The site on this DUF2188 domain-containing protein from Hyphomicrobiales poses a problem of mixed chemistry. Aromatic side chains lie among acidic and basic ones, so an antibody has to cover nonpolar surface while finding partners for charges of both signs. All structures and binding outcomes here are computational predictions, and none comes from an assay.

The target sequence is MTKFDYTIEAGLFPGKKSLRSQGVRYKRFETAAEAVRFAIEEMPSSQLRGSVMEVDEARFDDKQIRVLYDSCDFPLSRR

The starting antibody Fv is VH: EVQLVESGGGLVQPGGSLRLSCAASGFTLSDYLIHWVRQAPGKGLEWVASIYTPVDYTYYADSVKGRFTISADTSKNTAYLQMNSLRAEDTAVYYCARDRLKRGEPAMDYWGQGTLVTVSS VL: DIQMTQSPSSLSASVGDRVTITCRASQSIYKFLAWYQQKPGKAPKLLIYSATSLESGVPSRFSGSRSGTDFTLTISSLQPEDFATYYCQQNLELPYTFGQGTKVEIK

Binder residues are marked HC (heavy chain) or LC (light chain) and numbered sequentially along each chain. Unmarked residues belong to the target. Each variant is built on and compared with the template, the best design so far.

## Variant 1: HC 57, LC 30 and 94

HC Y57W is combined with LC Y30K/L94K. HC Y57, in CDR-H2, rests on F13 and Y26 and hydrogen-bonds to the Y26 backbone. LC Y30 touches E30, while LC L94 lies against Y26 and makes backbone hydrogen bonds to R25 and Y26.

Predicted affinity is far lower, and the model cannot place the antibody reliably. A lysine near R25 may be repelled, but no contacts are available to test that idea.

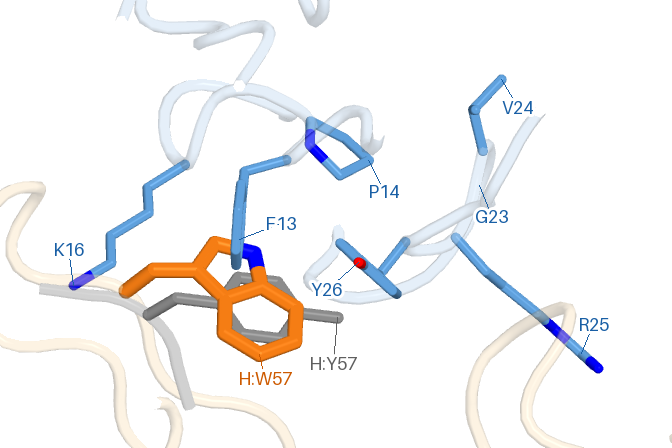
HC Y57W near F13, R25 and Y26, with the old side chain gray, the new one orange and target residues blue. Only one of the repeated predictions is pictured each time, with dashes for its possible hydrogen bonds; the description keeps to bonds found in a majority of the models.

## Variant 2: HC 57 and 101, LC 93

HC Y57W returns as HC Y57W/L101Q with LC E93Q. HC L101 only grazes the target, whereas LC E93, in CDR-L3, forms salt bridges with R25 and K27.

The variant is inferior by the score. HC W57 keeps the aromatic contacts without the hydrogen bond, and HC Q101 remains marginal. LC Q93 still touches K27 but loses both salt bridges, a plausible cost beside two basic residues.

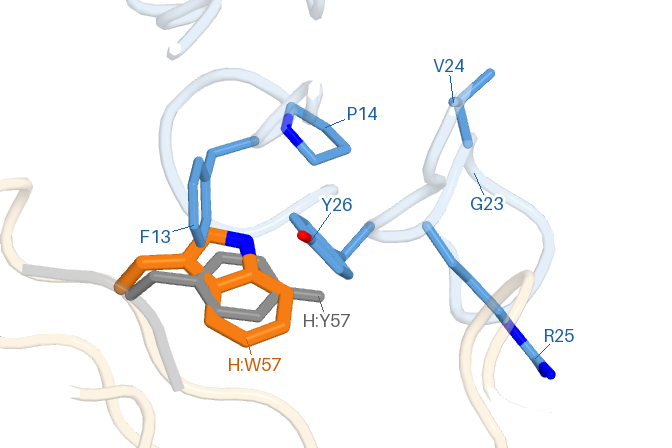
HC Y57W beside F13, P14 and Y26.

## Variant 3: HC 100

HC R100Y replaces a CDR-H3 arginine whose backbone hydrogen-bonds to R28.

This is computed to be unfavorable. The bond disappears, and the tyrosine merely brushes R28 and E57. Its bulky ring may nudge the loop out of position.

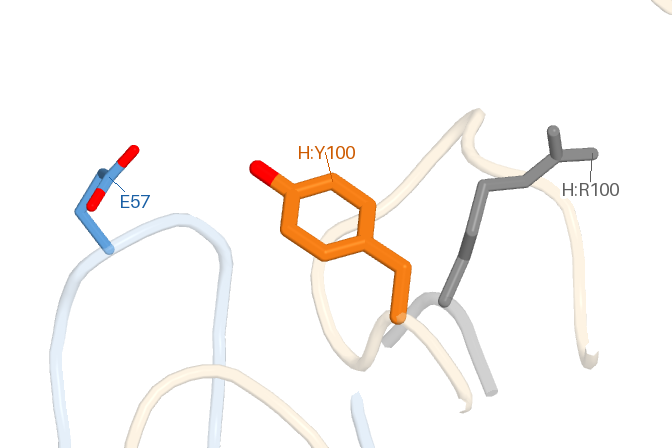
HC R100Y with target E57.

## Variant 4: LC 32

LC F32N puts a small amide in place of a CDR-L1 ring that covers E9, R28, F29 and E30.

A weaker binder is expected. The asparagine hydrogen-bonds to R28, but the broad packing goes, as do the HC D99 salt bridge and LC Y96 hydrogen bond to R28. The ring probably helps hold that arginine where its other partners can reach it.

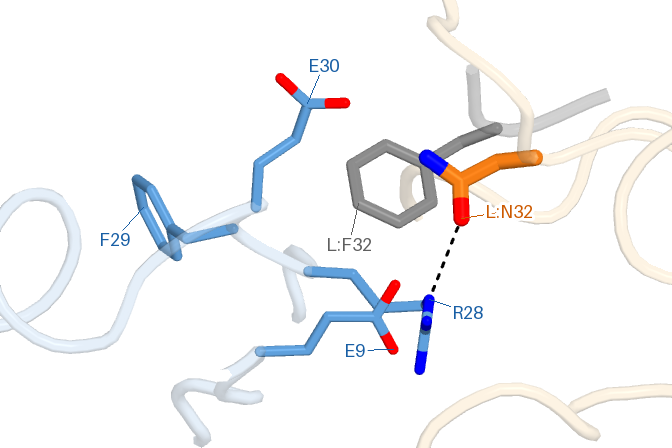
LC F32N among E9, R28, F29 and E30.

## Variant 5: HC 59

HC Y59W enlarges a CDR-H2 side chain that leans on R25.

Predicted affinity falls. Tryptophan leans on the same arginine, so the contacts do not explain the decline.

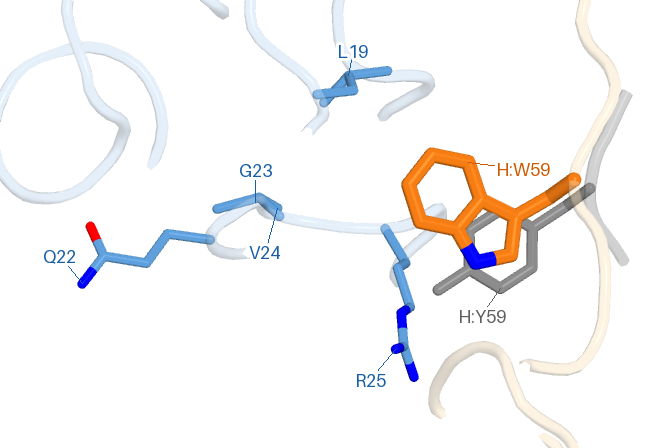
HC Y59W near Q22, V24 and R25.

## Variant 6: HC 52 and 59

HC Y52I/Y59W repeats that replacement and adds another in CDR-H2. HC Y52 sits against F13 and E54 and hydrogen-bonds to E54 and R59.

The pair is far inferior by the score. HC I52 retains only F13, HC W59 shifts onto F13 and Y26, and neighboring contacts with V52 and R59 vanish. Since HC Y59W alone costs less, losing the tyrosine's hydrogen bonds likely adds to the damage.

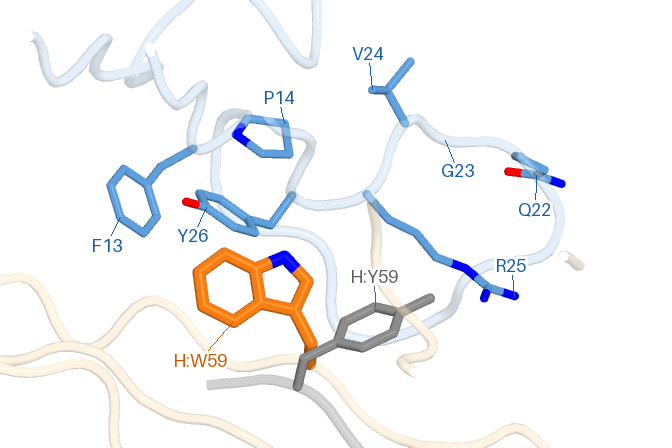
HC Y59W beside F13, R25 and Y26.

## Variant 7: HC 100

HC R100E reverses the charge of the residue whose backbone binds R28.

Predicted affinity is essentially unchanged, and the template stays. The backbone bond survives, though LC F32 loses touch with E9. Together with the tyrosine result, this suggests that backbone placement matters more here than charge.

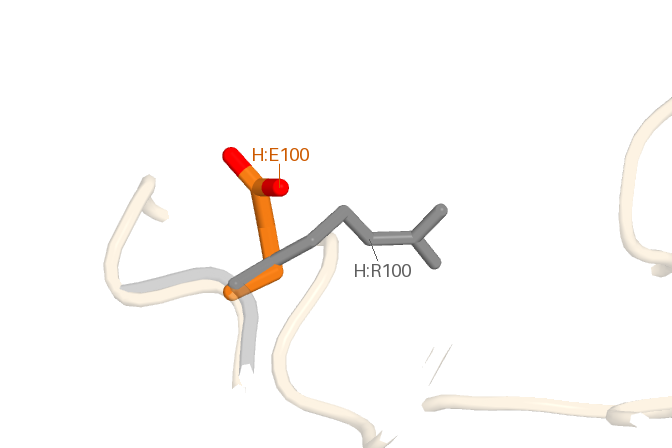
HC R100E, with no target residue close enough to draw.

## Variant 8: HC 102, LC 30 and 94

HC K102R joins LC Y30K/L94I. HC K102, in CDR-H3, scarcely reaches E57. LC Y30 contacts E30, and LC L94 lies along R25 and Y26.

The combination is computed to be favorable and becomes the template. HC R102 forms a salt bridge with E54 and hydrogen-bonds to the E57 backbone, despite nearby R59. LC K30 keeps E30 and pairs with E34 on a helix. LC I94 packs against R25 and Y26, retaining the backbone bond to Y26.

Better charge matching plausibly outweighs a lost salt bridge between HC R103 and D56, though no replacement is isolated. LC Y30K also appears in the first variant, so it is evidently tolerable in other company.

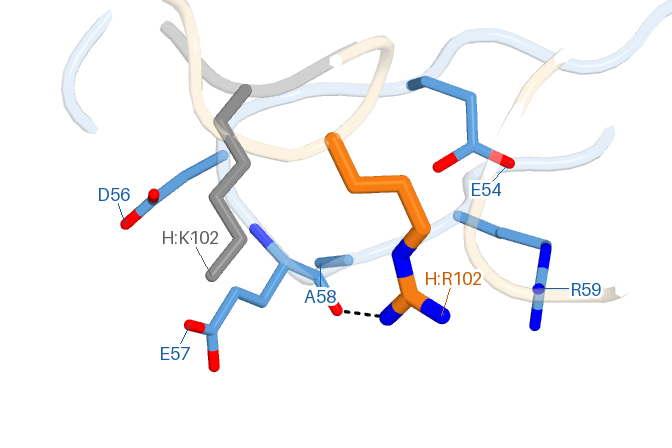
HC K102R near E54, E57 and R59, with the old binder laid onto the new pose.

## Variant 9: HC 33, 59 and 106

Next comes HC L33M/Y59R/P106L. In the current template, HC L33 of CDR-H1 touches F13 and Y26, HC Y59 touches both of these and R25, and HC P106 of CDR-H3 meets E9 and R28.

This variant is expected to bind much more weakly. HC M33 preserves its contacts, and HC L106 keeps only R28. HC R59 gives up the tyrosine's packing and brings positive charge close to R25, making repulsion a likely contributor.

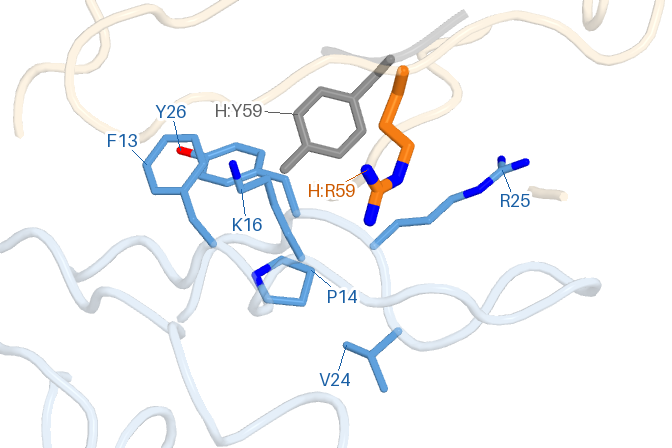
HC Y59R near F13, R25 and Y26.

## Variant 10: HC 52 and 99, LC 31

HC Y52S/D99R with LC K31R alters three polar contacts. HC Y52 hydrogen-bonds to E54 and R59, HC D99 pairs with R28, and LC K31 pairs with E9 while touching E30.

The result is strongly unfavorable in the calculation, with no dependable bound structure. Removing the tyrosine ring and setting an arginine opposite R28 could each be responsible.

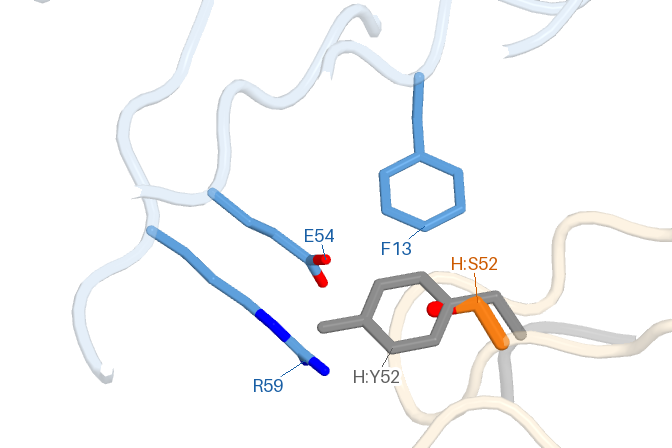
HC Y52S with F13, E54 and R59.

## Variant 11: LC 32 and 92

LC F32E/L92K introduces two charges. LC F32 spans E9, R28, F29 and E30, and LC L92 shares a backbone hydrogen bond with R28.

Predicted affinity drops sharply. LC K92 keeps the backbone bond. LC E32 gains a salt bridge with R28 but sits near the like charge of E9 and abandons F29 and E30, while HC L33 loses F13 and Y26. As with asparagine, a polar bond seems a poor substitute for the ring.

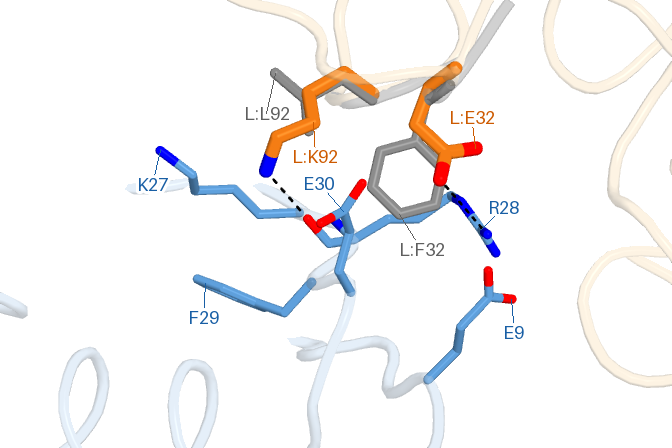
LC F32E/L92K among E9, K27, R28, F29 and E30.

## Variant 12: HC 58 and 59

HC T58S/Y59D changes adjacent CDR-H2 residues. The HC T58 backbone hydrogen-bonds to K16, and HC Y59 covers F13, R25 and Y26.

The variant is superior by the score, so both replacements enter the template. HC S58 makes no lasting contact, HC D59 forms a salt bridge with R25, and HC Y57 settles against P14 and Y26. Considering the tryptophan and arginine variants too, this spot appears to prefer an opposite charge to more bulk, although the serine's share is unknown.

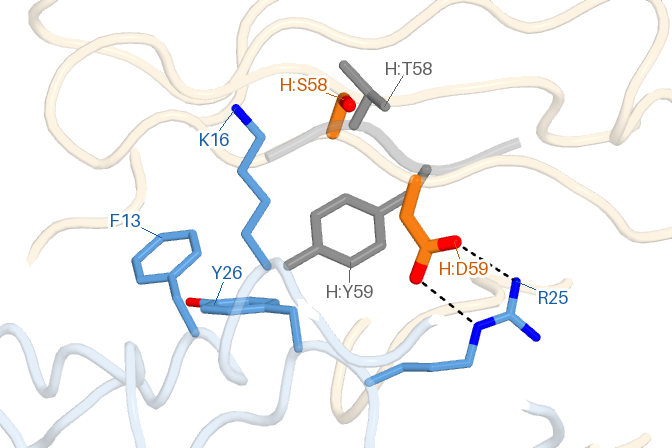
HC T58S/Y59D near F13, K16, R25 and Y26.

## Variant 13: HC 106, LC 93

HC P106Y accompanies LC E93D. The proline now contacts only R28, and the glutamate packs and forms a salt bridge with K27.

The score is about level, and neither replacement is kept. HC Y106 reaches E9 and R28 and hydrogen-bonds to the G11 backbone. The shorter LC D93 holds the salt bridge without the packing, and LC L92 loses its backbone bond to R28. Gains and losses may cancel.

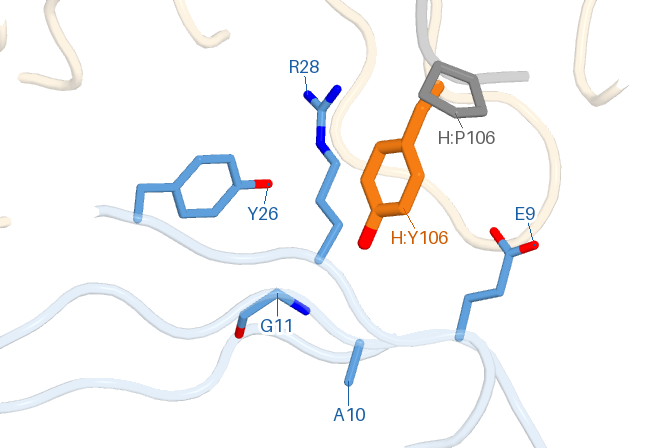
HC P106Y beside E9, G11 and R28.

## Variant 14: HC 106

HC P106F alone places a ring without a hydroxyl where proline touches R28.

A stronger binder is expected, and this becomes the template. Phenylalanine packs against both E9 and R28, and HC L33 regains F13. A flat ring probably covers those long side chains better than proline or leucine does. Tyrosine reaches both too, so its benefit may have been masked by LC E93D or offset by its hydroxyl.

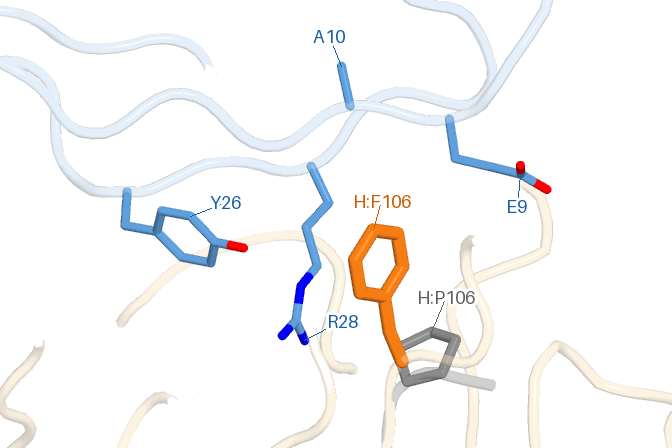
HC P106F beside E9, A10 and R28.

## Variant 15: HC 33 and 52, LC 94

HC L33F/Y52W with LC I94F enlarges three side chains. HC L33 contacts F13 and Y26, HC Y52 links F13 with E54 and R59, and LC I94 rests on R25 and Y26.

Predicted affinity is lower. HC F33 reaches nothing new, LC F94 loses R25, and HC W52 keeps F13 without either hydrogen bond. The HC R100 bond to R28 also goes. Extra ring surface apparently cannot repay these losses.

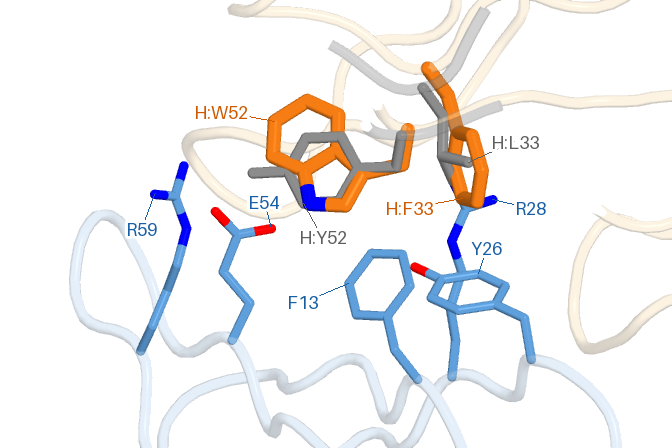
HC L33F/Y52W near F13, Y26, E54 and R59.

## Variant 16: HC 52 and 101, LC 95

HC Y52M/L101Y is paired with LC P95W. HC Y52 bonds to E54 and R59, HC L101 hardly meets the target, and LC P95 touches R25.

The set is computed to be unfavorable. HC Y101 gains contact with E54, D56 and E57, and LC W95 stays on R25. However, HC M52 retains only F13, and HC R100 again releases R28. The missing tyrosine hydroxyl is once more a suspect.

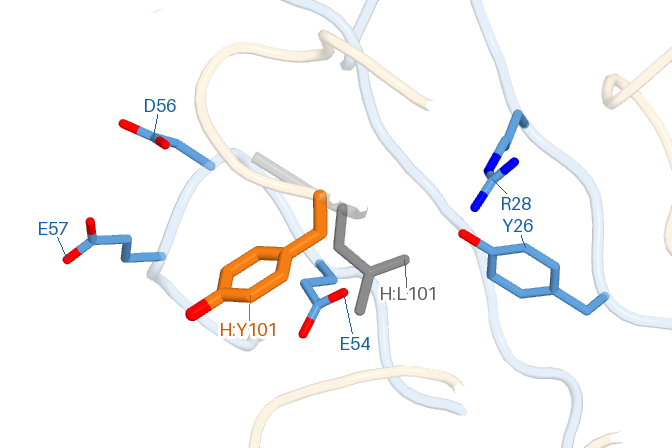
HC L101Y near E54, D56 and E57.

## Variant 17: HC 33 and 57

HC L33I/Y57N changes two residues that touch F13 and Y26, with HC Y57 also reaching P14.

The variant is comparable by the score, leaving the template in place. HC I33 keeps both contacts, HC N57 keeps only F13, and HC D56 loses its salt bridge with K16. HC D59 packs onto R25, but the contacts do not fully explain why the losses cost so little.

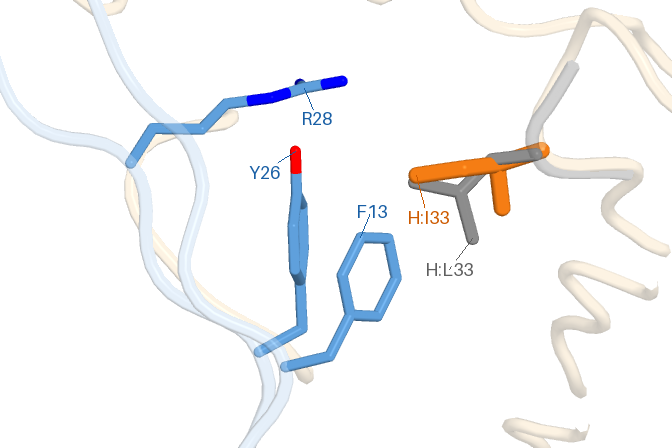
HC L33I beside F13, Y26 and R28.

## The final design

The best design is variant 14, carrying HC T58S/Y59D/K102R/P106F and LC Y30K/L94I. Its predicted affinity is far higher than at the start, and its interface is modelled with confidence.

Its sequence is VH: EVQLVESGGGLVQPGGSLRLSCAASGFTLSDYLIHWVRQAPGKGLEWVASIYTPVDYSDYADSVKGRFTISADTSKNTAYLQMNSLRAEDTAVYYCARDRLRRGEFAMDYWGQGTLVTVSS VL: DIQMTQSPSSLSASVGDRVTITCRASQSIKKFLAWYQQKPGKAPKLLIYSATSLESGVPSRFSGSRSGTDFTLTISSLQPEDFATYYCQQNLEIPYTFGQGTKVEIK

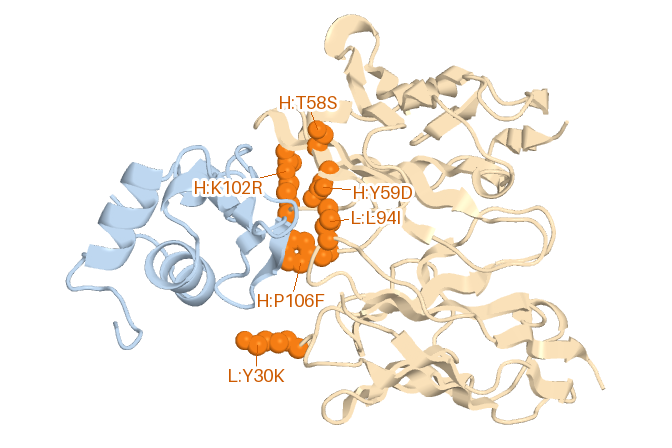
The final complex, with the target pale blue, the binder pale orange and side chains that differ from the start as orange spheres.

## What this target wants

The predictions favor an interface centered on R28, with an acid at HC 99, a hydrogen bond from LC Y96, and phenylalanines at LC 32 and HC 106. Backbone bonds from HC 100 and LC 91, 92 and 94 secure R28 and Y26.

Around F13 and Y26, they favor medium-sized nonpolar side chains at HC 33 and LC 94, plus tyrosine at HC 52 to bond with E54 and R59. Every variant lacking that tyrosine has lower predicted affinity, although each carries other replacements. HC 57 appears more forgiving.

At the edges, the favored charges complement the target: acids at HC 59 and LC 93 for R25 and K27, lysines at LC 30 and 31 for E34 and E9, and arginine at HC 102 for the acidic patch at E54 and E57, pairing with E57 in the final model.

The predictions argue against positive charges facing R25 or R28, polar replacements for LC F32, and added bulk at HC 59 or 100. A larger ring is favored where it covers new target surface while leaving the existing hydrogen bonds to R28, E54 and R59 intact.